A lone tryptophan sits beside a row of phenylalanines on the strands of our target, a cold-shock protein. Nearby loops add lysines, a glutamate and a tyrosine. The binder is an antibody Fv.

Target sequence: MATGTVKWFNAEKGFGFIAPDDGSADVFAHYSAIASSGYKSLDENQKVEFEVTQGPKGPQAENIRAL

Starting design: VH: QVQLVQSGAEVKKPGSSVKVSCKAFGGTSKAFLFSWVRQAPGQGLEWMGRIDDLFDITNYAQKFQGRVTLIADKSTNTAYMELSSLRSEDTAVYYCAGVLIPSPPKLDEIWGQGTMVTVSS VL: DIQMTQSPSSLSASVGDRVTITCRASQGVYDVLAWYQQKPEKAPKSLIYAASKLQSGVPSRFSGSGSGTDFTLTISSLQPEDFATYYCQQSGLGISTFGGGTKVEIK

This is the structural model for those sequences.
């Protein structure tokens, strides 16, 4: 489980990036990875917790939750 | 600088299938997703679906579920849309649109020139 | 899928007029609403995203407003090059829907 801050998220296209608090590489965020039943978007500078997995193009987030 | 070039016009019989290609040229950015939109003569825009190339996730408009298949070929930077069981009301111009990230956080949406598909008996 | 009701379906106006086009979503879509312009025999062109943000290179006479279910595109002073059909598009959770379009004709 990691924490970080949303750098940006484009709600129309459904993806963005998270900057981890530990200073590791930015993590890709897809709308389908947001752990919310009704709200699947993120705001710039939103604090989040998430799991990091390795995707085809690098690290990506799973189980993204607002803090 | 980046262009999406679609395959040429097609004339099809009812009951057949059509496969339209959409290839990205120029630049080094790969598209993150491709969307497909059609427009029947004199009618409005109709969203068909999208394929999120990086995530291998595909979403279809309910109207086309079961008849449309979207494919992305990452090695050739080409997207395909296949529509089966064609009817006369499928006569339309079919557009692809691609989303790129040339400079984060900026997104570019680039449209192809359109492909006319005519379904007639 | 969310339904988008766009009105009017067509309008006629003079150069310099203020033009207002509306879209209503069948359920809330937050601000995830775009506006497109399409000229005959051309692909659509994006004008506005996130309900109110202008795309790069779009003249400032275009503006968008609204959130939730009710959205408006305004052209503050119609120009000859604004003859086109305008579409709203909602997006969310990977699914999109266009409104029926508004054809703007100049008298």
């Amino acid at each position: 489980m990691a924490t970080g801050t949303v750098k940006w998220f484009n709600a129309e296209k459904g993806f963005g990036f998270i900057a981890p608090d530990d200073g590791s590489a930015d993590v890709f965020a897809h709308y389908s990875a947001i752990a919310s039943s009704g709200y699947k978007s993120l705001d710039e500078n939103q604090k989040v917790e998430f799991e990091v997995t390795q995707g085809p193009k690098g690290p990506q987030a799973e189980n993204i939750r607002a803090l | 600088q980046v262009q999406l070039v679609q395959s040429g016009a097609e004339v099809k019989k009812p009951g057949s299938s059509v496969k339209v290609s959409c290839k990205a040229f120029g630049g080094t950015s790969k598209a993150f997703l491709f969307s497909w939109v059609r427009q029947a003569p004199g009618q409005g825009l109709e969203w068909m679906g999208r394929i999120d190339d990086l995530f291998d996730i595909t979403n279809y408009a309910q109207k086309f579920q079961g008849r449309v298949t979207l494919i992305a070929d990452k090695s050739t930077n080409t997207a395909y849309m296949e529509l089966s069981s064609l009817r006369s009301e499928d006569t339309a111009v079919y557009y692809c649109a691609g989303v790129l990230i040339p400079s984060p956080p900026k997104l570019d949406e680039i449209w192809g020139q359109g492909t006319m598909v005519t379904v007639s008996s | 899928d969310i339904q988008m009701t766009q009105s009017p379906s067509s309008l006629s106006a003079s150069v310099g007029d203020r033009v207002t086009i509306t879209c209503r979503a069948s359920q809330g879509v937050y601000d995830v609403l775009a506006w497109y312009q399409q000229k005959p025999e051309k692909a659509p062109k994006s004008l506005i995203y996130a309900a109110s943000k202008l795309q790069s290179g779009v003249p400032s006479r275009f503006s968008g407003s609204g959130s939730g279910t009710d959205f408006t595109l305004t052209i503050s002073s119609l120009q000859p090059e604004d003859f086109a059909t305008y579409y709203c598009q909602q997006s969310g959770l990977g699914i999109s829907t266009f409104g029926g379009g508004t054809k703007v004709e100049i008298k």

Every structure and outcome here comes from computer prediction, and nothing has been measured at the bench. Binder residues carry H: (heavy chain) or L: (light chain), numbered sequentially along each chain, and unprefixed residues belong to the target. Each mutant is compared with the parent sequence, meaning the best design so far.

At the start, the heavy chain covers W8, F15, F28 and H30 and holds K13 through H:R50 and H:E109. The light chain meets A11, E12, Y31, Y39 and K40.

What does H:L107Y + L:A34Y + L:Y49N do?

Result: The mutant underperforms in silico. In the parent, H:L107 in CDR-H3 lies against W8, N10, K13 and F15, while L:A34 and the framework residue L:Y49 only graze E12. The two new tyrosines may crowd this region, but the mutant has no reliable pose, so the cause is uncertain.

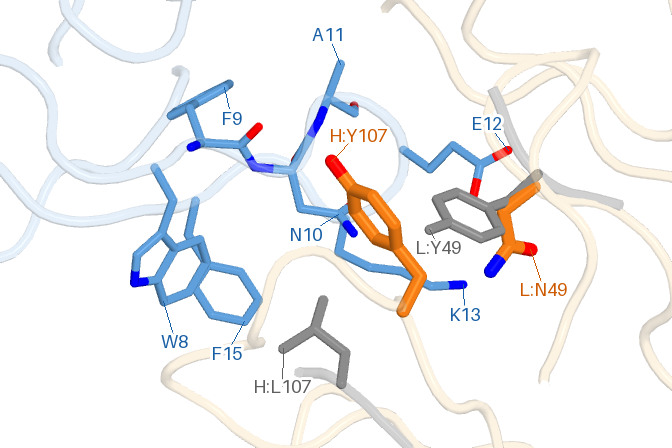
H:L107Y and L:Y49N are overlaid on the parent's pose near W8, E12, K13 and F15, with old side chains gray, new ones orange and target residues blue. Only one of the repeated predictions is pictured each time, with dashes for its possible hydrogen bonds; the text goes by what most predictions agree on, which may be fewer bonds.

How does L:Y30V fare?

Result: Predicted affinity falls. This CDR-L1 tyrosine rests against Y39 in a target loop. A short valine probably cannot replace that ring contact, although the mutant's placement is too uncertain to confirm this.

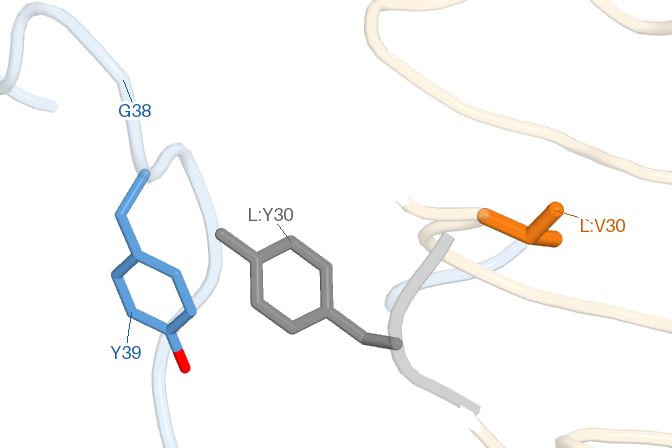
L:Y30V is overlaid on the parent's pose beside G38 and Y39.

What happens with L:L93N?

Result: The modelled interaction gets stronger. The CDR-L3 leucine contacts Y31 and K40 and hydrogen-bonds to Y31 through its own backbone. Asparagine keeps all this, reaches Y39 and adds a hydrogen bond to the K40 backbone. A small amide seems to suit a loop with exposed backbone groups. The edit joins the parent sequence.

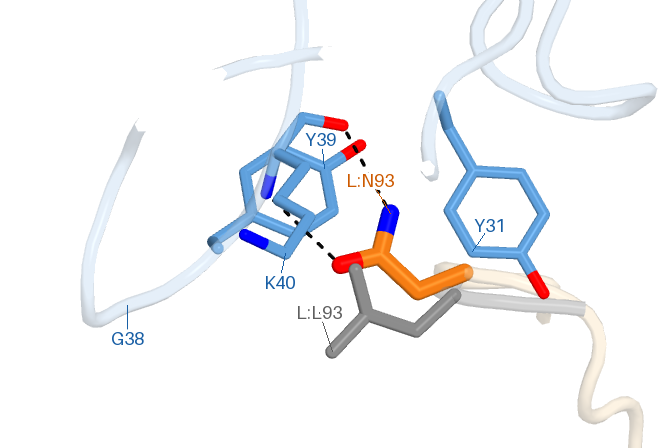
L:L93N is shown with Y31, Y39 and K40.

What is the effect of H:F55Q?

Result: The edit is expected to enhance affinity. In CDR-H2, phenylalanine lies against F28, H30 and Q60. Glutamine keeps only H30 but hydrogen-bonds to it, and H:I101 gains contact with F17. A polar partner may suit the histidine better than a nonpolar ring does. This edit is also carried forward.

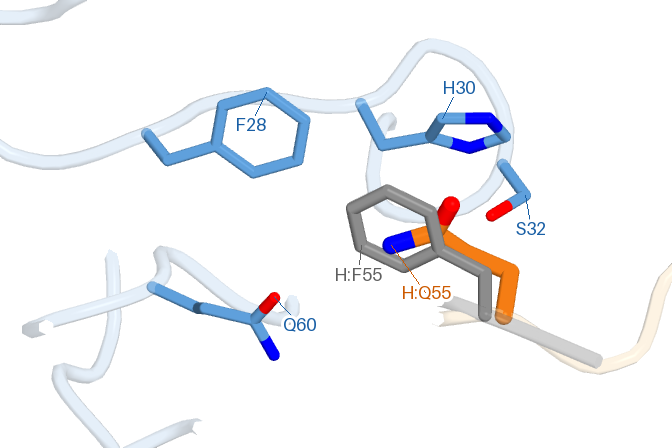
H:F55Q is shown with F28, H30 and Q60.

Where does L:G94Y lead?

Result: Predicted affinity is essentially unchanged. Glycine hardly reaches Y31, whereas tyrosine fits against E12, G14 and Y31 and hydrogen-bonds to the K40 backbone. However, neighbouring L:N93 loses its hold on K40 and its backbone bond to Y31, so gains and losses may cancel. The parent sequence stays.

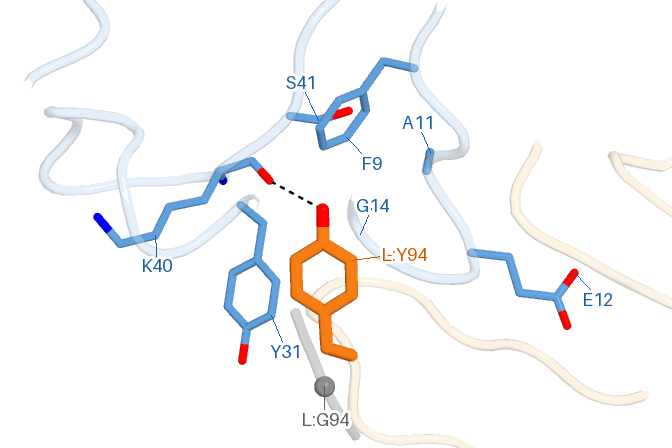
L:G94Y is shown with E12, G14, Y31 and K40.

What comes of H:P102G + L:G92L + L:G94Y?

Result: The mutant outperforms the parent in silico by a wide margin. L:L92 packs against Y39, which glycine only brushed. L:Y94 lies along E12, K13, G14 and Y31 and bonds to the K40 backbone. H:G102, like the proline before it, makes only faint contact, but CDR-H3 adjusts: H:P105 gains N10, H:L107 leaves W8 and N10, and H:I101 leaves F17.

Since L:G94Y alone was neutral, the gain seems to need at least one companion edit, perhaps through added packing or a freer loop. All three enter the parent sequence.

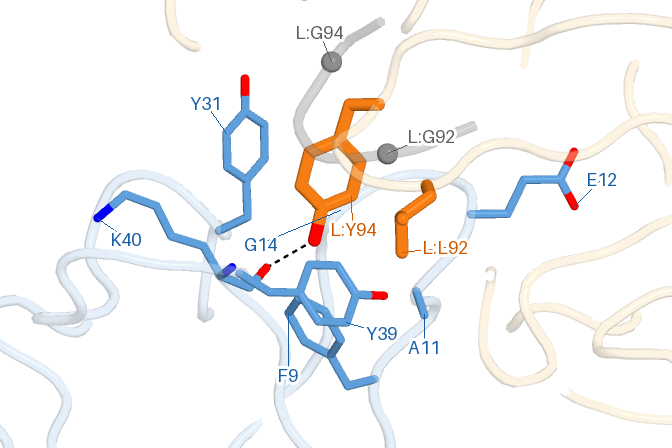
L:G94Y and L:G92L are shown with E12, Y31, Y39 and K40.

How does H:R50Q + H:D52N + H:L54F compare?

Result: Predicted affinity falls sharply. These CDR-H2 edits remove the arginine's hydrogen bond to the K13 backbone, while H:N52 preserves the bond to H30. H:F54 stays on F28 but exchanges P56 for K57 and Q60, and H:S29 loses its backbone bond to K57. Losing the arginine is a plausible cause, though it is not tested alone.

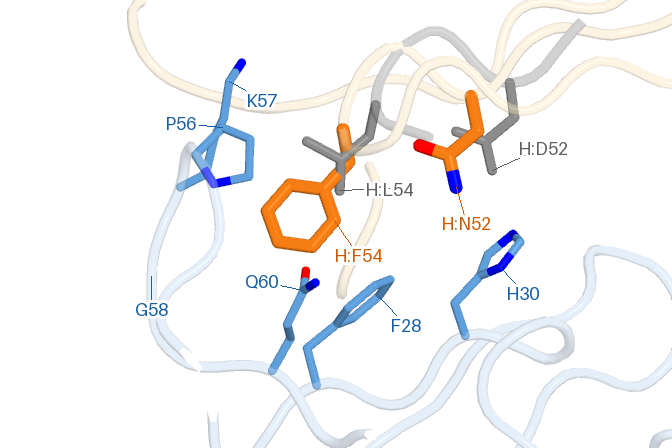
H:L54F and H:D52N are shown with F28, H30, P56, K57 and Q60.

What follows from H:Q55F + H:S103N + L:Y94L?

Result: The modelled interaction gets much weaker. H:F55 regains F28 and Q60, and H:N103, replacing a barely engaged serine, bonds to W8 and D26 and meets F17. But L:L94 keeps only Y31, giving up the E12–G14 loop and the K40 bond. That loss and the reversal of a favorable edit at H:55 probably outweigh the new contacts.

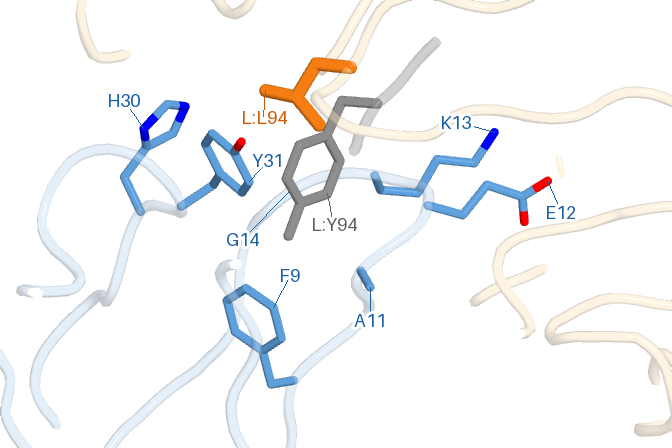
L:Y94L is shown with E12, K13, G14 and Y31.

What does H:R50L + L:L92R + L:Y94W bring?

Result: The combination is expected to reduce affinity greatly. No dependable pose emerges, so only the chemistry can guide us. Leucine cannot make the arginine's bond to the K13 backbone, arginine puts charge where leucine met Y39, and tryptophan is bulkier than tyrosine and lacks its hydroxyl. Any of these could matter.

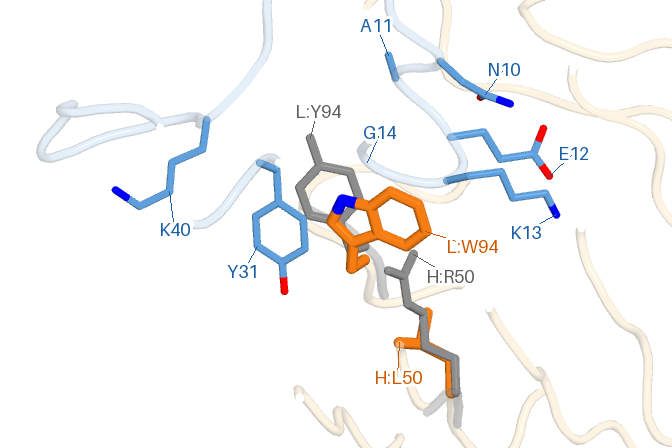
L:Y94W and H:R50L are overlaid on the parent's pose near E12, K13, Y31 and K40.

How does the model respond to H:N59M + H:S103M + L:N93W?

Result: The mutant underperforms heavily in silico. H:59 skims Y31 before and after, and H:103 loses its faint contact with W8 and F15. L:W93 keeps Y39 and adds G38. Elsewhere, the H:S29 bond to K57 and the H:P105 contact with N10 disappear, but these modest changes do not clearly explain so large a drop.

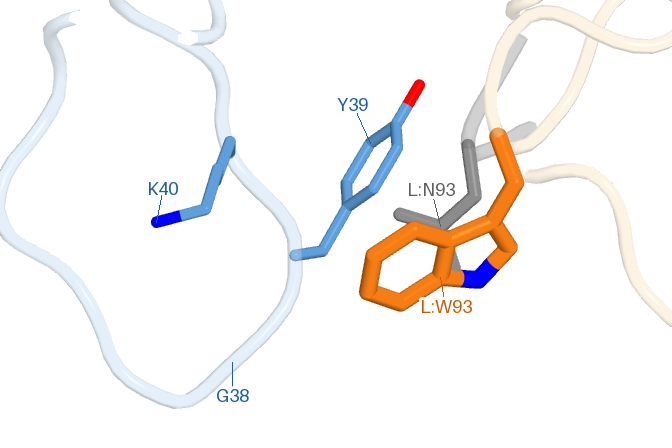
L:N93W is shown with G38, Y39 and K40.

What about H:L100P?

Result: The modelled interaction holds about steady. Both leucine and proline sit at the fringe of F15, so this CDR-H3 side chain seems to contribute little directly. H:S29 loses its bond to K57 without evident cost, suggesting that bond is dispensable. The edit is not kept.

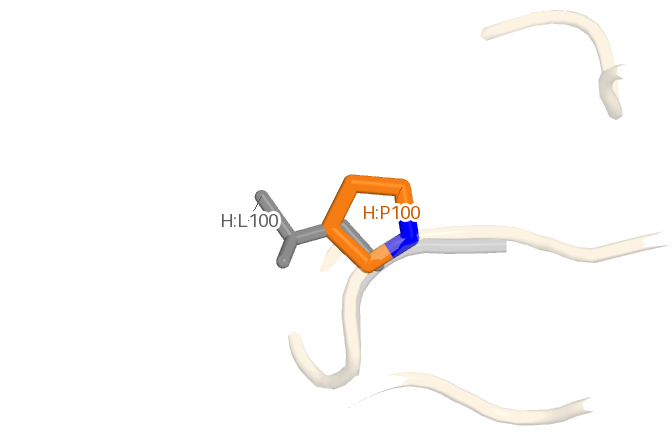
H:L100P is shown with no target residue close enough to be drawn.

What happens under H:N59Y + H:L100T + H:P104I?

Result: Predicted affinity drops steeply. H:Y59 turns a glancing contact with Y31 into a hydrogen bond, but H:T100 has no steady contact and H:I104 loses the proline's packing on W8. The pose shifts, breaking the H:R50 bond to K13 and the H:L54 contact with P56. The new bond seems poor compensation for that disturbance.

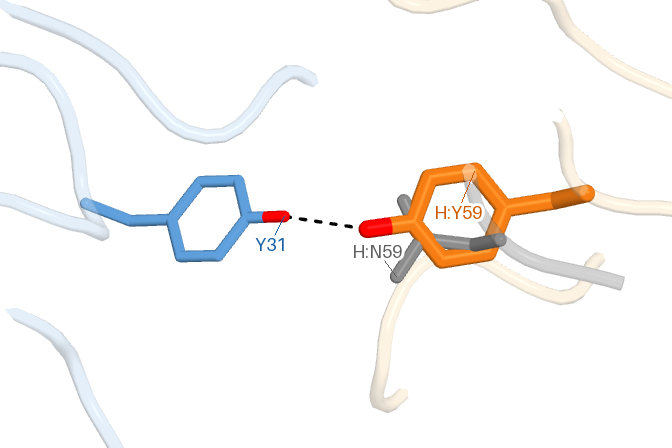
H:N59Y is shown with Y31.

How does L:Y94N perform?

Result: This single edit makes the modelled interaction far weaker. Asparagine retains Y31 but loses E12, K13, G14 and the bond to K40, while L:N93 slips off Y39. The parent therefore depends on this tyrosine, even though adding it alone to an earlier design changed little. Its long ring and hydroxyl appear to bridge loops that asparagine and leucine cannot.

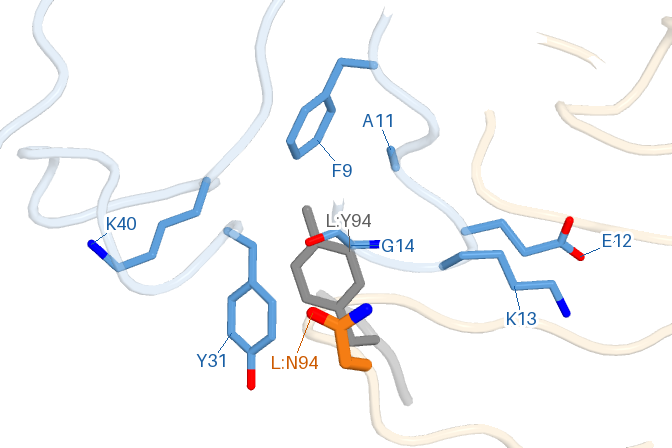
L:Y94N is shown with E12, K13, G14, Y31 and K40.

What is the outcome of H:L100M + H:P104I + L:V32L?

Result: A large reduction in affinity is expected. H:M100 remains marginal at F15. In CDR-L1, L:L32 keeps A11 and E12 and adds Y39, while L:N93 loses Y39. H:I104 only grazes W8, and H:P105 leaves N10. Both mutants with H:P104I lose ground, hinting that proline's rigid ring suits W8, although neither isolates the edit.

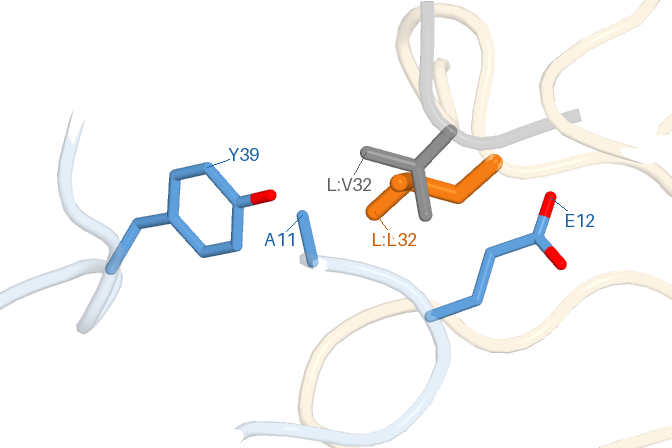
L:V32L is shown with A11, E12 and Y39.

What does H:A31S do?

Result: The mutant performs on a par with the parent in silico. Alanine and serine in CDR-H1 both just brush K57, and the added hydroxyl finds no target partner. H:V99 gains contact with F15 without evident benefit. The parent sequence is retained.

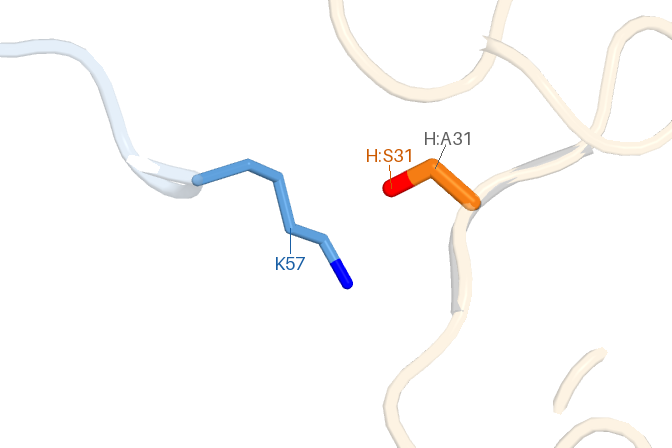
H:A31S is shown with K57.

How does H:S29G + H:D52L + H:S103D fare?

Result: Predicted affinity falls a long way. H:G29 lets go of K57. H:L52 packs on F28 and H30 but cannot keep the aspartate's hydrogen bond, and H:Q55 loses H30. H:D103 forms a salt bridge with K7 and meets F17, yet lies near the like-charged D26. Lost polar pairing at H30 and charge repulsion may both contribute.

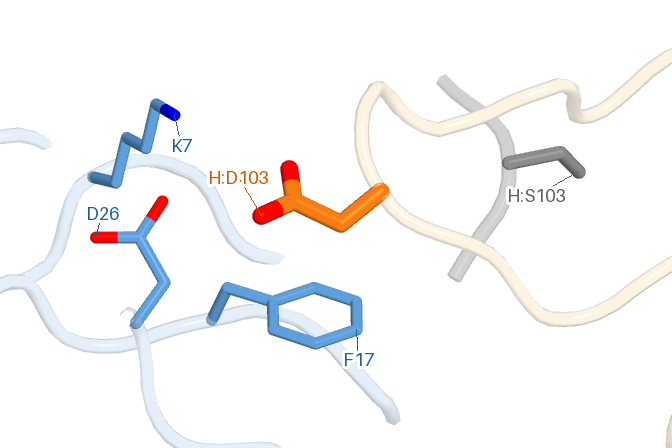
H:S103D is shown with K7, F17 and D26, with the parent overlaid on the mutant's pose.

The best design overall carries H:F55Q + H:P102G + L:G92L + L:L93N + L:G94Y. It far outperforms the starting design in silico, and its interface is predicted with confidence.

Final design: VH: QVQLVQSGAEVKKPGSSVKVSCKAFGGTSKAFLFSWVRQAPGQGLEWMGRIDDLQDITNYAQKFQGRVTLIADKSTNTAYMELSSLRSEDTAVYYCAGVLIGSPPKLDEIWGQGTMVTVSS VL: DIQMTQSPSSLSASVGDRVTITCRASQGVYDVLAWYQQKPEKAPKSLIYAASKLQSGVPSRFSGSGSGTDFTLTISSLQPEDFATYYCQQSLNYISTFGGGTKVEIK

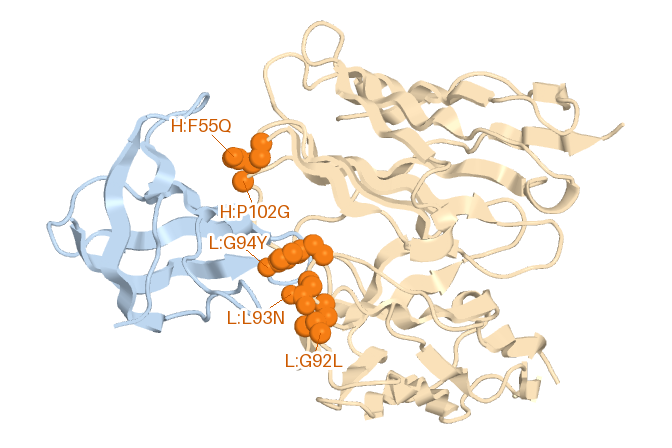
The whole final complex shows the target in pale blue, the binder in pale orange and the side chains that differ from the start as orange spheres.

What does this target want from a binder? The predictions favor a tyrosine at L:94, spanning E12–G14 and Y31 and bonding to the K40 backbone. Around Y39, they favor an aromatic ring at L:30, leucine at L:92 and a small amide at L:93. These are the best-supported choices, though the leucine is only introduced in combination.

On the heavy chain, the favored design gives H30 polar partners, H:D52 and H:Q55, and holds K13 with H:R50 at its backbone and H:E109 at its charge. Nonpolar side chains cover the aromatic face: H:L54 and H:I101 on F28 and F15, and H:P104 and H:P105 on W8, with a flexible glycine at H:102.

The predictions argue against shortening L:Y94 or L:Y30. More tentatively, since the evidence comes from combined edits, they disfavor replacing H:R50 or H:P104, putting nonpolar groups at H:52, or placing an acid near D26. Fringe edits such as H:A31S and H:L100P offer little, and extra contacts tend not to raise predicted affinity when they displace established ones.